The target is a PRC-barrel domain containing protein from Bradyrhizobium erythrophlei.

Target sequence: MSASSNGDKRGMNILRELHAAEQDLVGRTVVLTDGTAGTIDDVFLDDEHGLRISIRGHEGRWPISTVKHIES

Starting antibody Fv, numbered sequentially along each chain: VH: QVQLVESGGGVVQPGRSLRLSCAASGFNFSYYRMHWVRQAPGKGLEWVAIIHIYGSFKYYADSVKGRFTISRDNSKNTLHLQMNSLRAEDTAIYYCARVLHIGGIGSSGLNLDVWGQGTTVTVSS VL: QSVLTQPPSVSEAPRQRVTISCSGSSSMFLNDGANWYQQFPGKAPKLLIYYNNKRPSGVSDRFSGSKSGTSASLAISGLQSEDEAYYYCAARDSILTVHVFGGGTKLTVL

The two are predicted to dock like this:
């Protein structure tokens, strides 16, 4: 069985990590360091900044590093 | 060549079921969120359902919720729509469509850059 | 109920500019913005504009989009007879987590 290319393996690893983030985060309540709060509605990969989230009813995609609290 | 081809449409009586399929080729299907969109004769476009890349998140229009199930088989590059308890108002051309960017990169909603030709479902007594 | 409202029809002379409006709630023009589709009779829709003002590869720069508050707009400059079609706006409602198409606008080139 031939090995997949490095590009294929990296692409699949990124999508698996995004899927895991989606499963863990979407639907949970979050509070950001700037005080923005709400229900996480989706996750994104930013070319320059890594994992980002959106919050239901708010405009913006926030880096995961700006999350202060995640509640169940 | 990037392509989507729908199949499985037909004429059925109310209360019956149909299963639509959408075959993808020319791109890495498993990387893309997918939608079903329908259009009743002489009417506008109506969103039906979305499925995320691994199938873990599925969302439906209220008009079909509880009756329709979207699914995908990434190993076969196929998208499906199981339509149960069909009603006359489900009569439409059904399109499958691909979100422009791979899941989680860029805009990831109703930015549908590749559409199939559609398959027709007619629900009549 | 999430609704995007478009005029049912617009018309304009060849070589002129026309705009098509799309009104919705503030929850609908957020992260995924406004998207626009062209549809000829008997054909699948074609994406013209995504995320308010971006054009996919192969779409003429005669088509442009904008968003302001709860309204989005598609502009078509240098109108040609082949622009005669139905035009749909589309957006995601971020609060209700549903996707919505406008009712469509028939463009007639006079």
């Amino acid at each position: 069985m031939s090995a997949s290319s490095n590009g294929d393996k990296r692409g699949m690893n990124i999508l698996r990590e995004l899927h895991a983030a989606e499963q863990d985060l979407v639907g949970r309540t979050v509070v950001l360091t700037d005080g923005t709060a709400g229900t996480i509605d989706d996750v994104f990969l930013d070319d320059e900044h890594g994992l980002r989230i959106s919050i239901r009813g708010h405009e913006g995609r926030w880096p995961i590093s700006t999350v202060k609290h995640i509640e169940s | 060549q990037v392509q989507l081809v729908e199949s499985g449409g037909g004429v059925v009586q109310p209360g019956r079921s149909l299963r639509l399929s959408c075959a993808a080729s020319g791109f890495n299907f498993s990387y893309y969120r997918m939608h079903w969109v329908r259009q009743a004769p002489g009417k506008g476009l109506e969103w039906v359902a979305i499925i995320h890349i691994y199938g873990s998140f599925k969302y439906y229009a209220d008009s079909v919720k509880g009756r329709f199930t979207i699914s995908r088989d990434n190993s076969k590059n196929t998208l499906h729509l199981q339509m149960n308890s069909l009603r006359a108002e489900d009569t439409a051309i059904y399109y499958c469509a691909r979100v422009l960017h791979i899941g989680g990169i860029g805009s990831s909603g109703l930015n549908l850059d590749v559409w199939g030709q559609g398959t027709t479902v007619t629900v009549s007594s | 109920q999430s609704v995007l409202t478009q005029p049912p029809s617009v018309s304009e002379a060849p070589r002129q500019r026309v705009t098509i409006s799309c009104s919705g709630s503030s929850s609908m023009f957020l992260n995924d913005g406004a998207n626009w589709y062209q549809q000829f009779p008997g054909k699948a829709p074609k994406l013209l504009i995504y995320y308010n003002n971006k054009r996919p590869s192969g779409v003429s720069d005669r088509f442009s989009g904008s968003k302001s508050g709860t309204s989005a707009s598609l502009a078509i400059s240098g109108l040609q007879s082949e622009d005669e079609a139905y035009y749909y706006c589309a957006a995601r409602d971020s609060i209700l987590t549903v996707h919505v198409f406008g009712g469509g606008t028939k463009l007639t080139v006079l």

All structures and binding effects described here were computed, not measured.

## Mutant 1

The first mutant took heavy-chain histidine 52 to arginine, phenylalanine 57 to histidine and glycine 103 to serine. His52 had hydrogen-bonded to target Glu22, Phe57 lay against target Glu22, Gln23 and Val26, and Gly103 grazed the target's helix.

Together the swaps were predicted to help binding, and this became the parent sequence. Arg52 still rested on Glu22 but reached further, forming a salt bridge with target Asp42 and a hydrogen bond to the target's Asp41 backbone. A long cation plausibly suited this acidic patch, though its contribution was not isolated.

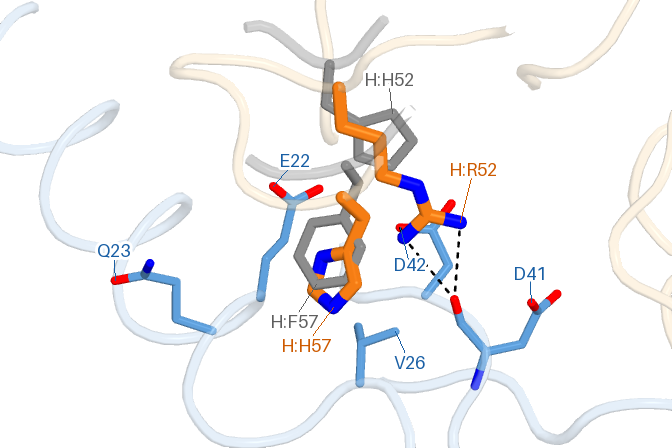
Heavy-chain histidine 52 to arginine and phenylalanine 57 to histidine by target Glu22, Val26 and Asp42, with old side chains gray, new ones orange and target residues blue. Each close-up shows one of several predicted models, with close polar atoms joined by dashes; the text counts only contacts that most of the models share.

## Mutant 2

Heavy-chain arginine 33 went to tyrosine and serine 103 to glycine, with light-chain serine 94 to aspartate. Arg33 had paired with target Glu22 and Asp42, Ser103 brushed the helix, and Ser94 hydrogen-bonded to the target's Gly57 backbone.

With these adopted, the binder was predicted to hold the target far more loosely. It could not be placed reliably, but removing a cation and adding an anion probably suited the acidic surface poorly.

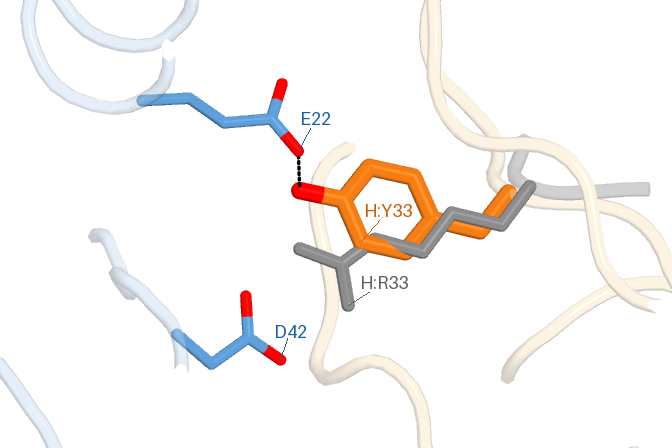
Heavy-chain arginine 33 to tyrosine, with target Glu22 and Asp42.

## Mutant 3

Light-chain serine 94 became glycine and threonine 97 became arginine. Ser94 had bonded to the target's Gly57 backbone, while Thr97 leaned on target Arg56.

Per the model, the pair probably impaired recognition. Gly94 kept a hydrogen bond to Gly57 through its own backbone, but Arg97 put a positive charge beside Arg56. Repulsion there was a likely cost.

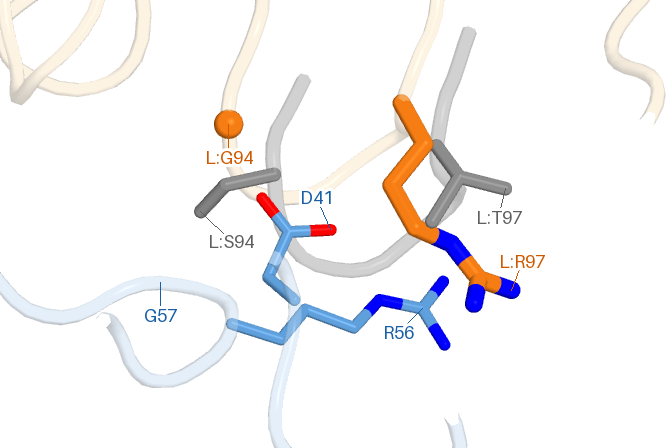
Light-chain threonine 97 to arginine and serine 94 to glycine, with target Asp41, Arg56 and Gly57.

## Mutant 4

This mutant combined heavy-chain serine 56 to histidine with light-chain phenylalanine 29 to asparagine and leucine 30 to tyrosine. Ser56 had hydrogen-bonded to target Glu22, Phe29 skimmed target Glu59, and Leu30 covered target Gly57 and His58.

Against the parent sequence, it lost heavily on predicted affinity. No dependable complex emerged, so crowding by either new ring remained a guess.

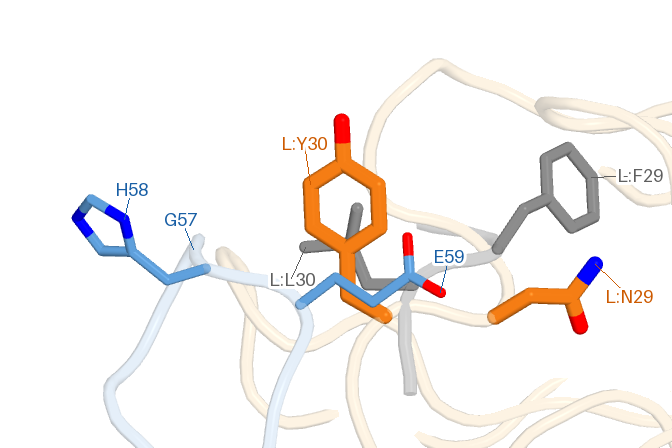
Light-chain leucine 30 to tyrosine and phenylalanine 29 to asparagine, with target Gly57, His58 and Glu59.

## Mutant 5

Heavy-chain histidine 57 returned to phenylalanine and serine 103 to glycine. His57 had sat against target Glu22 and Val26, and Ser103 lightly met target Leu18 and Glu22.

With both reversions introduced, binding was expected to weaken. Phe57 regained target Gln23, but the backbone hydrogen bond between heavy-chain Gly104 and target Leu45 disappeared. Since Arg52 remained, His57, Ser103 or both evidently mattered too.

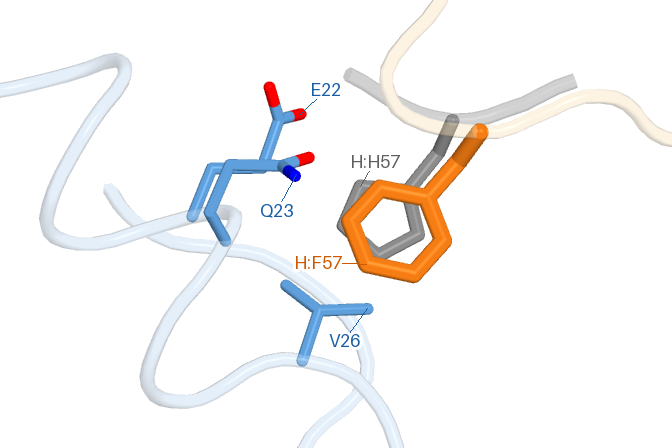
Heavy-chain histidine 57 to phenylalanine, with target Glu22, Gln23 and Val26.

## Mutant 6

Heavy-chain tyrosine 31 went to alanine and isoleucine 105 to proline. The old side chains had rested on target Leu15 and Leu45, respectively.

These swaps were predicted to hinder binding. Ala31 still reached Leu15, but Pro105 left Leu45 and only grazed target Arg61, and heavy-chain Gly104 lost its backbone bond. Proline may have bent CDR-H3 away from the target's strand while giving up a hydrophobic contact.

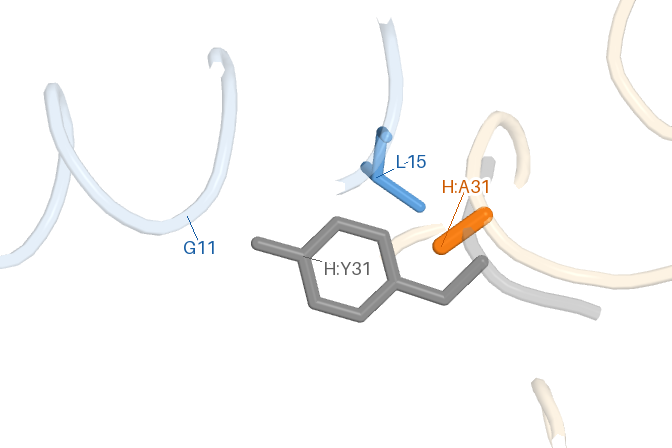
Heavy-chain tyrosine 31 to alanine, with target Gly11 and Leu15.

## Mutant 7

Heavy-chain serine 103 became glycine and glycine 106 became leucine, alongside light-chain leucine 30 to isoleucine. Ser103 had skimmed the helix, the Gly106 backbone bonded to target Arg61, and Leu30 lay over target Gly57 and His58.

Once these were in place, the modelled binder gripped far more loosely. Ile30 traded His58 for target Glu59. Leu106 found target Leu18, but both the Arg61 bond and heavy-chain Gly104's bond to target Leu45 were gone, suggesting that a side chain at 106 displaced the loop.

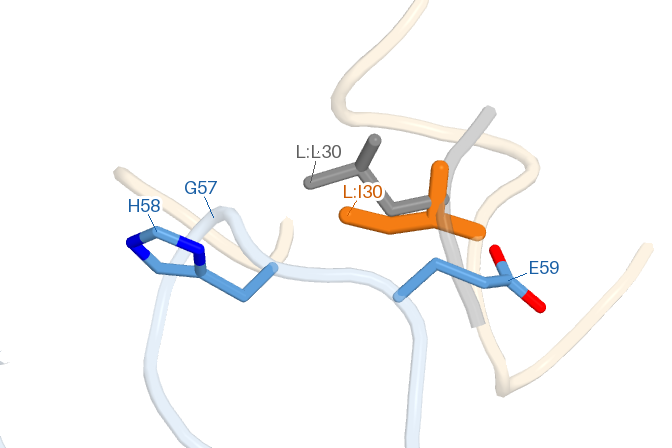
Light-chain leucine 30 to isoleucine, with target Gly57, His58 and Glu59.

## Mutant 8

Here heavy-chain serine 30 went to valine and glycine 104 to lysine. Ser30 had no stable contact, while Gly104 paired with target Leu45, backbone to backbone.

The model indicated that recognition probably suffered. Neither new residue engaged the target consistently, and the Leu45 bond was lost. That close approach may have depended on glycine's small size or its unusual backbone freedom.

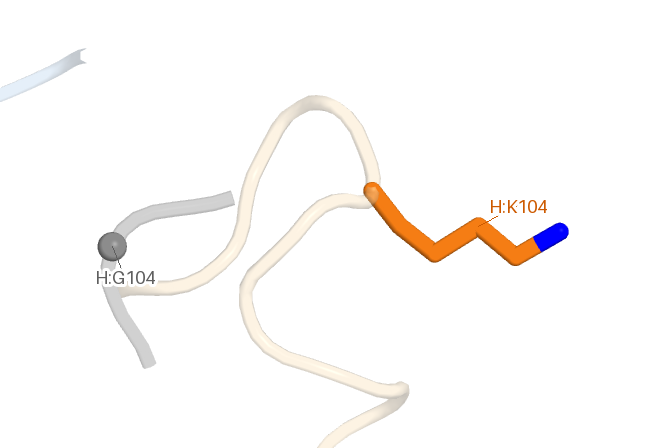
Heavy-chain glycine 104 to lysine, with the old binder laid onto the new pose and no target residue near enough to draw.

## Mutant 9

The heavy-chain swaps were isoleucine 53 to leucine, tyrosine 54 to phenylalanine and serine 103 to glycine. Ile53 and Ser103 had only brushed the target's helix, where Tyr54 lay on His19.

This mutant fell behind the parent sequence on computed affinity. Leu53 stayed marginal, and Phe54 spread onto target Met12 and Leu15, but Gly103 drifted out of contact and heavy-chain Gly104 released target Leu45. The added hydrophobic packing apparently did not compensate for the change in CDR-H3.

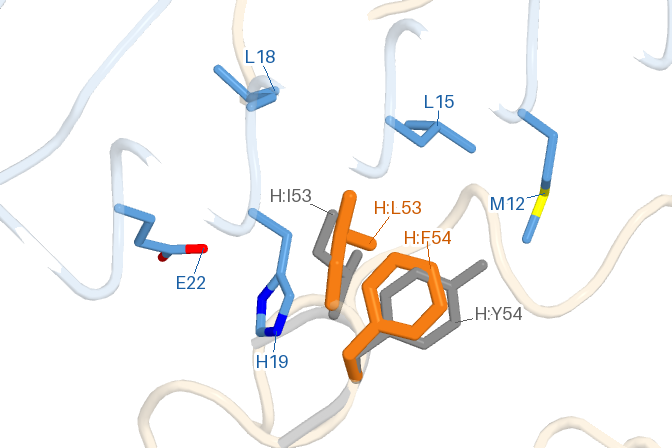
Heavy-chain tyrosine 54 to phenylalanine and isoleucine 53 to leucine, with target Met12, Leu15 and His19.

## Mutant 10

Heavy-chain histidine 57 to phenylalanine and glycine 106 to leucine were combined with light-chain threonine 97 to glycine. His57 had touched target Glu22 and Val26, Gly106 bonded to target Arg61, and Thr97 met target Arg56.

Introducing all three was expected to weaken binding greatly. Phe57 kept that packing, but Gly97 left Arg56, and CDR-H3 again lost its bonds to Arg61 and target Leu45. Those losses seemingly outweighed new contacts elsewhere, including a salt bridge from light-chain Lys67 to target Glu59.

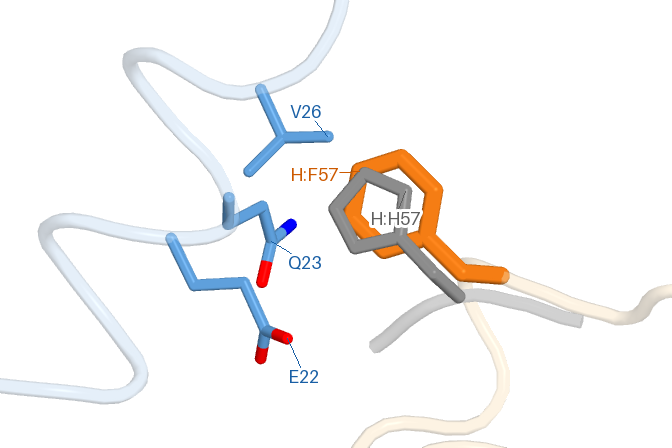
Heavy-chain histidine 57 to phenylalanine, with target Glu22, Gln23 and Val26.

## Mutant 11

Heavy-chain serine 103 went to glycine and light-chain valine 98 to threonine. Ser103 had grazed target Leu18 and Glu22, and Val98 made no regular contact.

For this binder, the pair was predicted to hurt binding. Neither replacement held on to the target, and the light chain actually gained contacts with target Glu59, so the interface offered little explanation. Serine may have steadied CDR-H3, though an indirect effect of Thr98 could not be excluded.

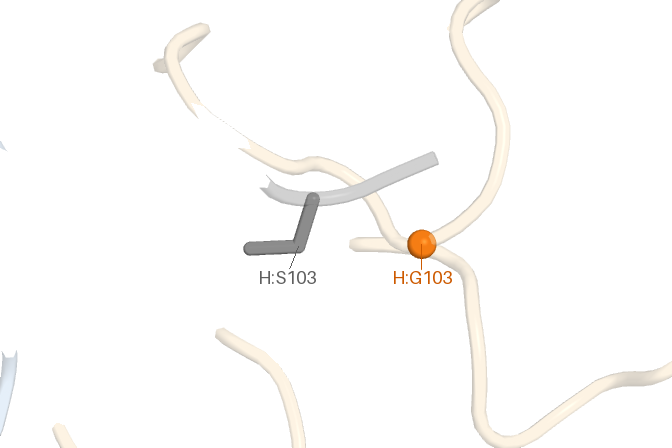
Heavy-chain serine 103 to glycine, with the old binder overlaid on the new pose and no target residue within drawing range.

## Mutant 12

Heavy-chain serine 103 became leucine, glycine 106 became tyrosine and serine 108 became aspartate. Ser103 had skimmed the helix, Gly106 bonded to target Arg61, and Ser108 just reached target Asp42.

So modified, the binder was predicted to bind more loosely. Tyr106 settled on target Leu15 and Leu18, Leu103 found no lasting partner, and Asp108 faced the like charge of Asp42. CDR-H3 lost its bonds to Arg61 and target Leu45, and heavy-chain Arg33 its salt bridge to target Glu22. Bulk and repulsion may both have contributed.

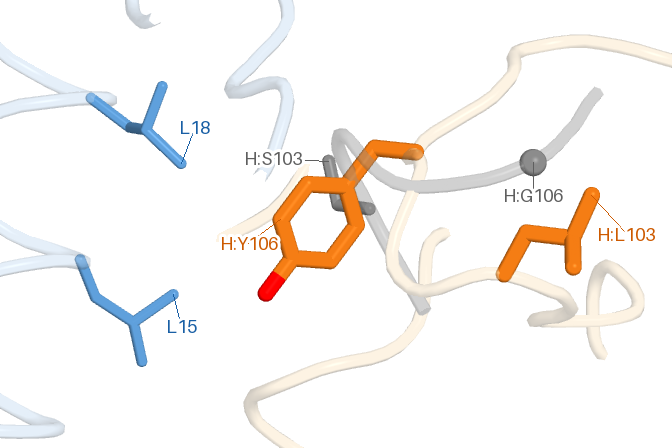
Heavy-chain glycine 106 to tyrosine and serine 103 to leucine by target Leu15 and Leu18, with the old binder laid onto the new pose.

## Mutant 13

Heavy-chain isoleucine 53 went to threonine and serine 56 to tyrosine, with light-chain asparagine 31 to tyrosine. Ile53 had brushed the helix, Ser56 bonded to target Glu22, and Asn31 nestled against target Glu59 and Gly60, bonding to the latter's backbone.

Per the model, recognition was probably severely impaired, and no trustworthy pose was found. Two small hydrogen-bonding residues had become bulky rings that perhaps did not fit.

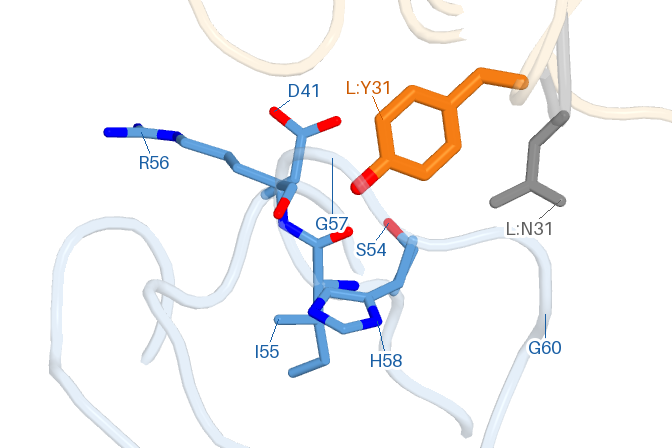
Light-chain asparagine 31 to tyrosine by target Arg56, His58 and Gly60, with the mutant laid onto the earlier design's pose.

## Mutant 14

Heavy-chain arginine 52 became leucine, while light-chain leucine 30 and arginine 92 each became histidine. Arg52 had formed a salt bridge with target Asp42 and Arg92 with target Asp41, while Leu30 covered target Gly57 and His58.

The mutant trailed the parent sequence by a wide margin on predicted affinity. Its placement was too uncertain to interpret, but stripping a cationic partner from each aspartate was a plausible cause.

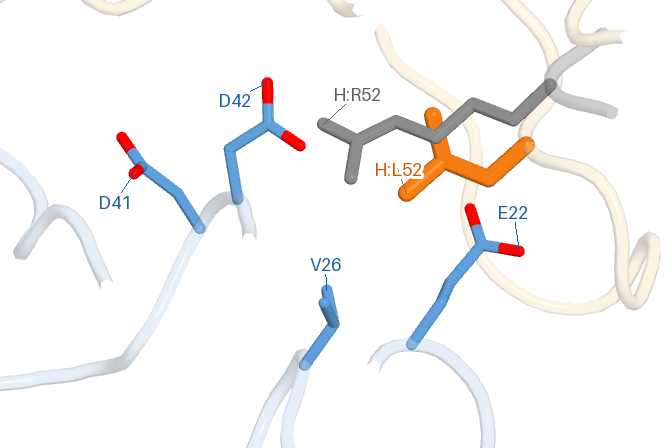
Heavy-chain arginine 52 to leucine, with target Glu22, Val26, Asp41 and Asp42.

## Mutant 15

Heavy-chain isoleucine 53 went to valine and tyrosine 54 to glutamine. Ile53 had grazed target Leu15, His19 and Glu22, and Tyr54 rested on His19.

With both introduced, binding was expected to improve, and this became the parent sequence. Val53, Gln54 and heavy-chain Ser103 all lay against His19, while heavy-chain His57 picked up target Gln23. Slimmer side chains may have let the helix settle closer.

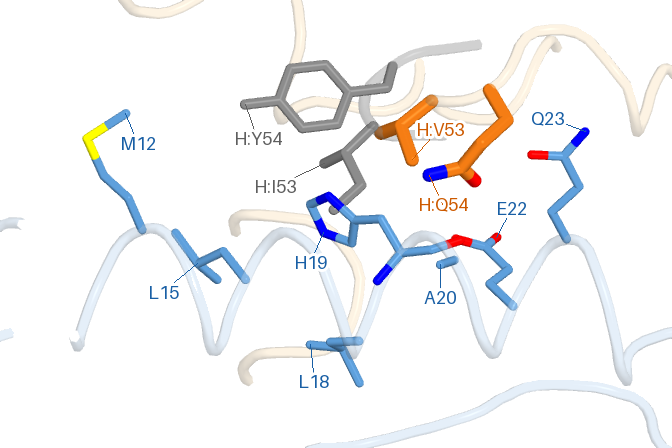
Heavy-chain tyrosine 54 to glutamine and isoleucine 53 to valine, with target Leu15, His19, Glu22 and Gln23.

## Mutant 16

Heavy-chain valine 99 became proline and serine 108 became asparagine, with light-chain threonine 97 to glutamine. Val99 had no persistent contact, Ser108 just reached target Asp42, and Thr97 leaned on target Arg56.

The combination was predicted to help binding and was kept. Asn108 hydrogen-bonded to Asp42 and lay against target Phe44, while Gln97 retained Arg56 and bonded to target Asp41. Neutral amides could plausibly serve these charged sites without the repulsion of Asp108 or Arg97. Pro99 stayed off the interface, and light-chain Asp32 came unfavorably near Asp42.

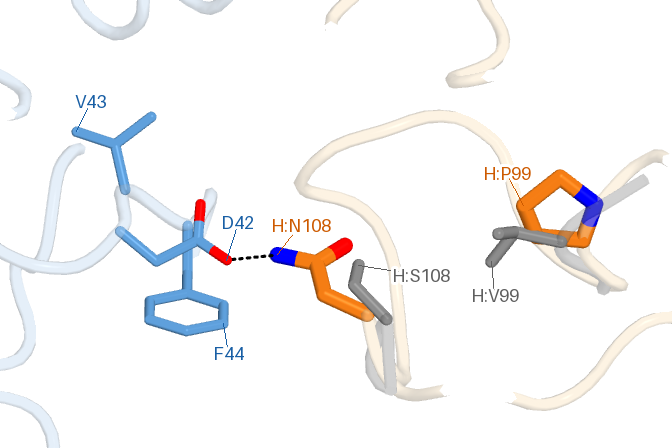
Heavy-chain serine 108 to asparagine and valine 99 to proline, with target Asp42, Val43 and Phe44.

## What the target wants

Mutant 16, which also carried the swaps of mutants 1 and 15, was the best design, with a confidently modelled interface and far better predicted binding than the start.

Final sequence: VH: QVQLVESGGGVVQPGRSLRLSCAASGFNFSYYRMHWVRQAPGKGLEWVAIIRVQGSHKYYADSVKGRFTISRDNSKNTLHLQMNSLRAEDTAIYYCARPLHISGIGSNGLNLDVWGQGTTVTVSS VL: QSVLTQPPSVSEAPRQRVTISCSGSSSMFLNDGANWYQQFPGKAPKLLIYYNNKRPSGVSDRFSGSKSGTSASLAISGLQSEDEAYYYCAARDSILQVHVFGGGTKLTVL

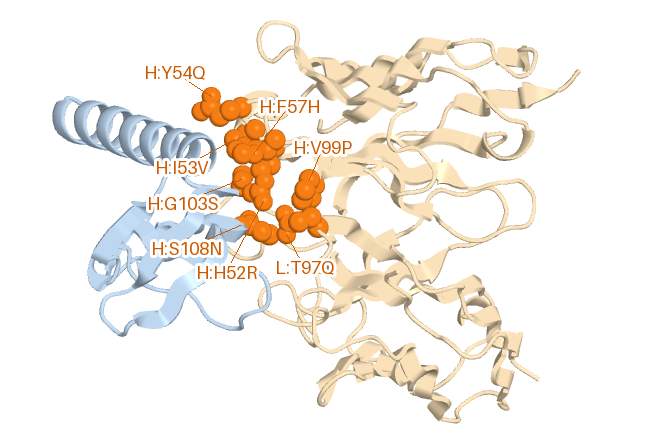
The final complex, with the target pale blue, the binder pale orange and side chains that differ from the start as orange spheres.

Although the swaps always came in groups, the predictions favored arginines at heavy-chain 33 and 52 and light-chain 92, facing target Glu22, Asp42 and Asp41. Beside these they favored neutral amides at heavy-chain 108 and light-chain 97. Along the target's helix, they preferred heavy-chain Val53 with polar Gln54, Ser56, His57 and Ser103.

They also favored keeping heavy-chain Gly104 and Gly106 for backbone bonds to target Leu45 and Arg61, with hydrophobic Ile105 between them, and light-chain Leu30 and Asn31 against the target's loop from Gly57 to Gly60. The modelled losses argued against like charges beside target Asp42 or Arg56, glycine at heavy-chain 103, bulk at 104 or 106, and rings in place of the small hydrogen-bonding heavy-chain Ser56 and light-chain Asn31.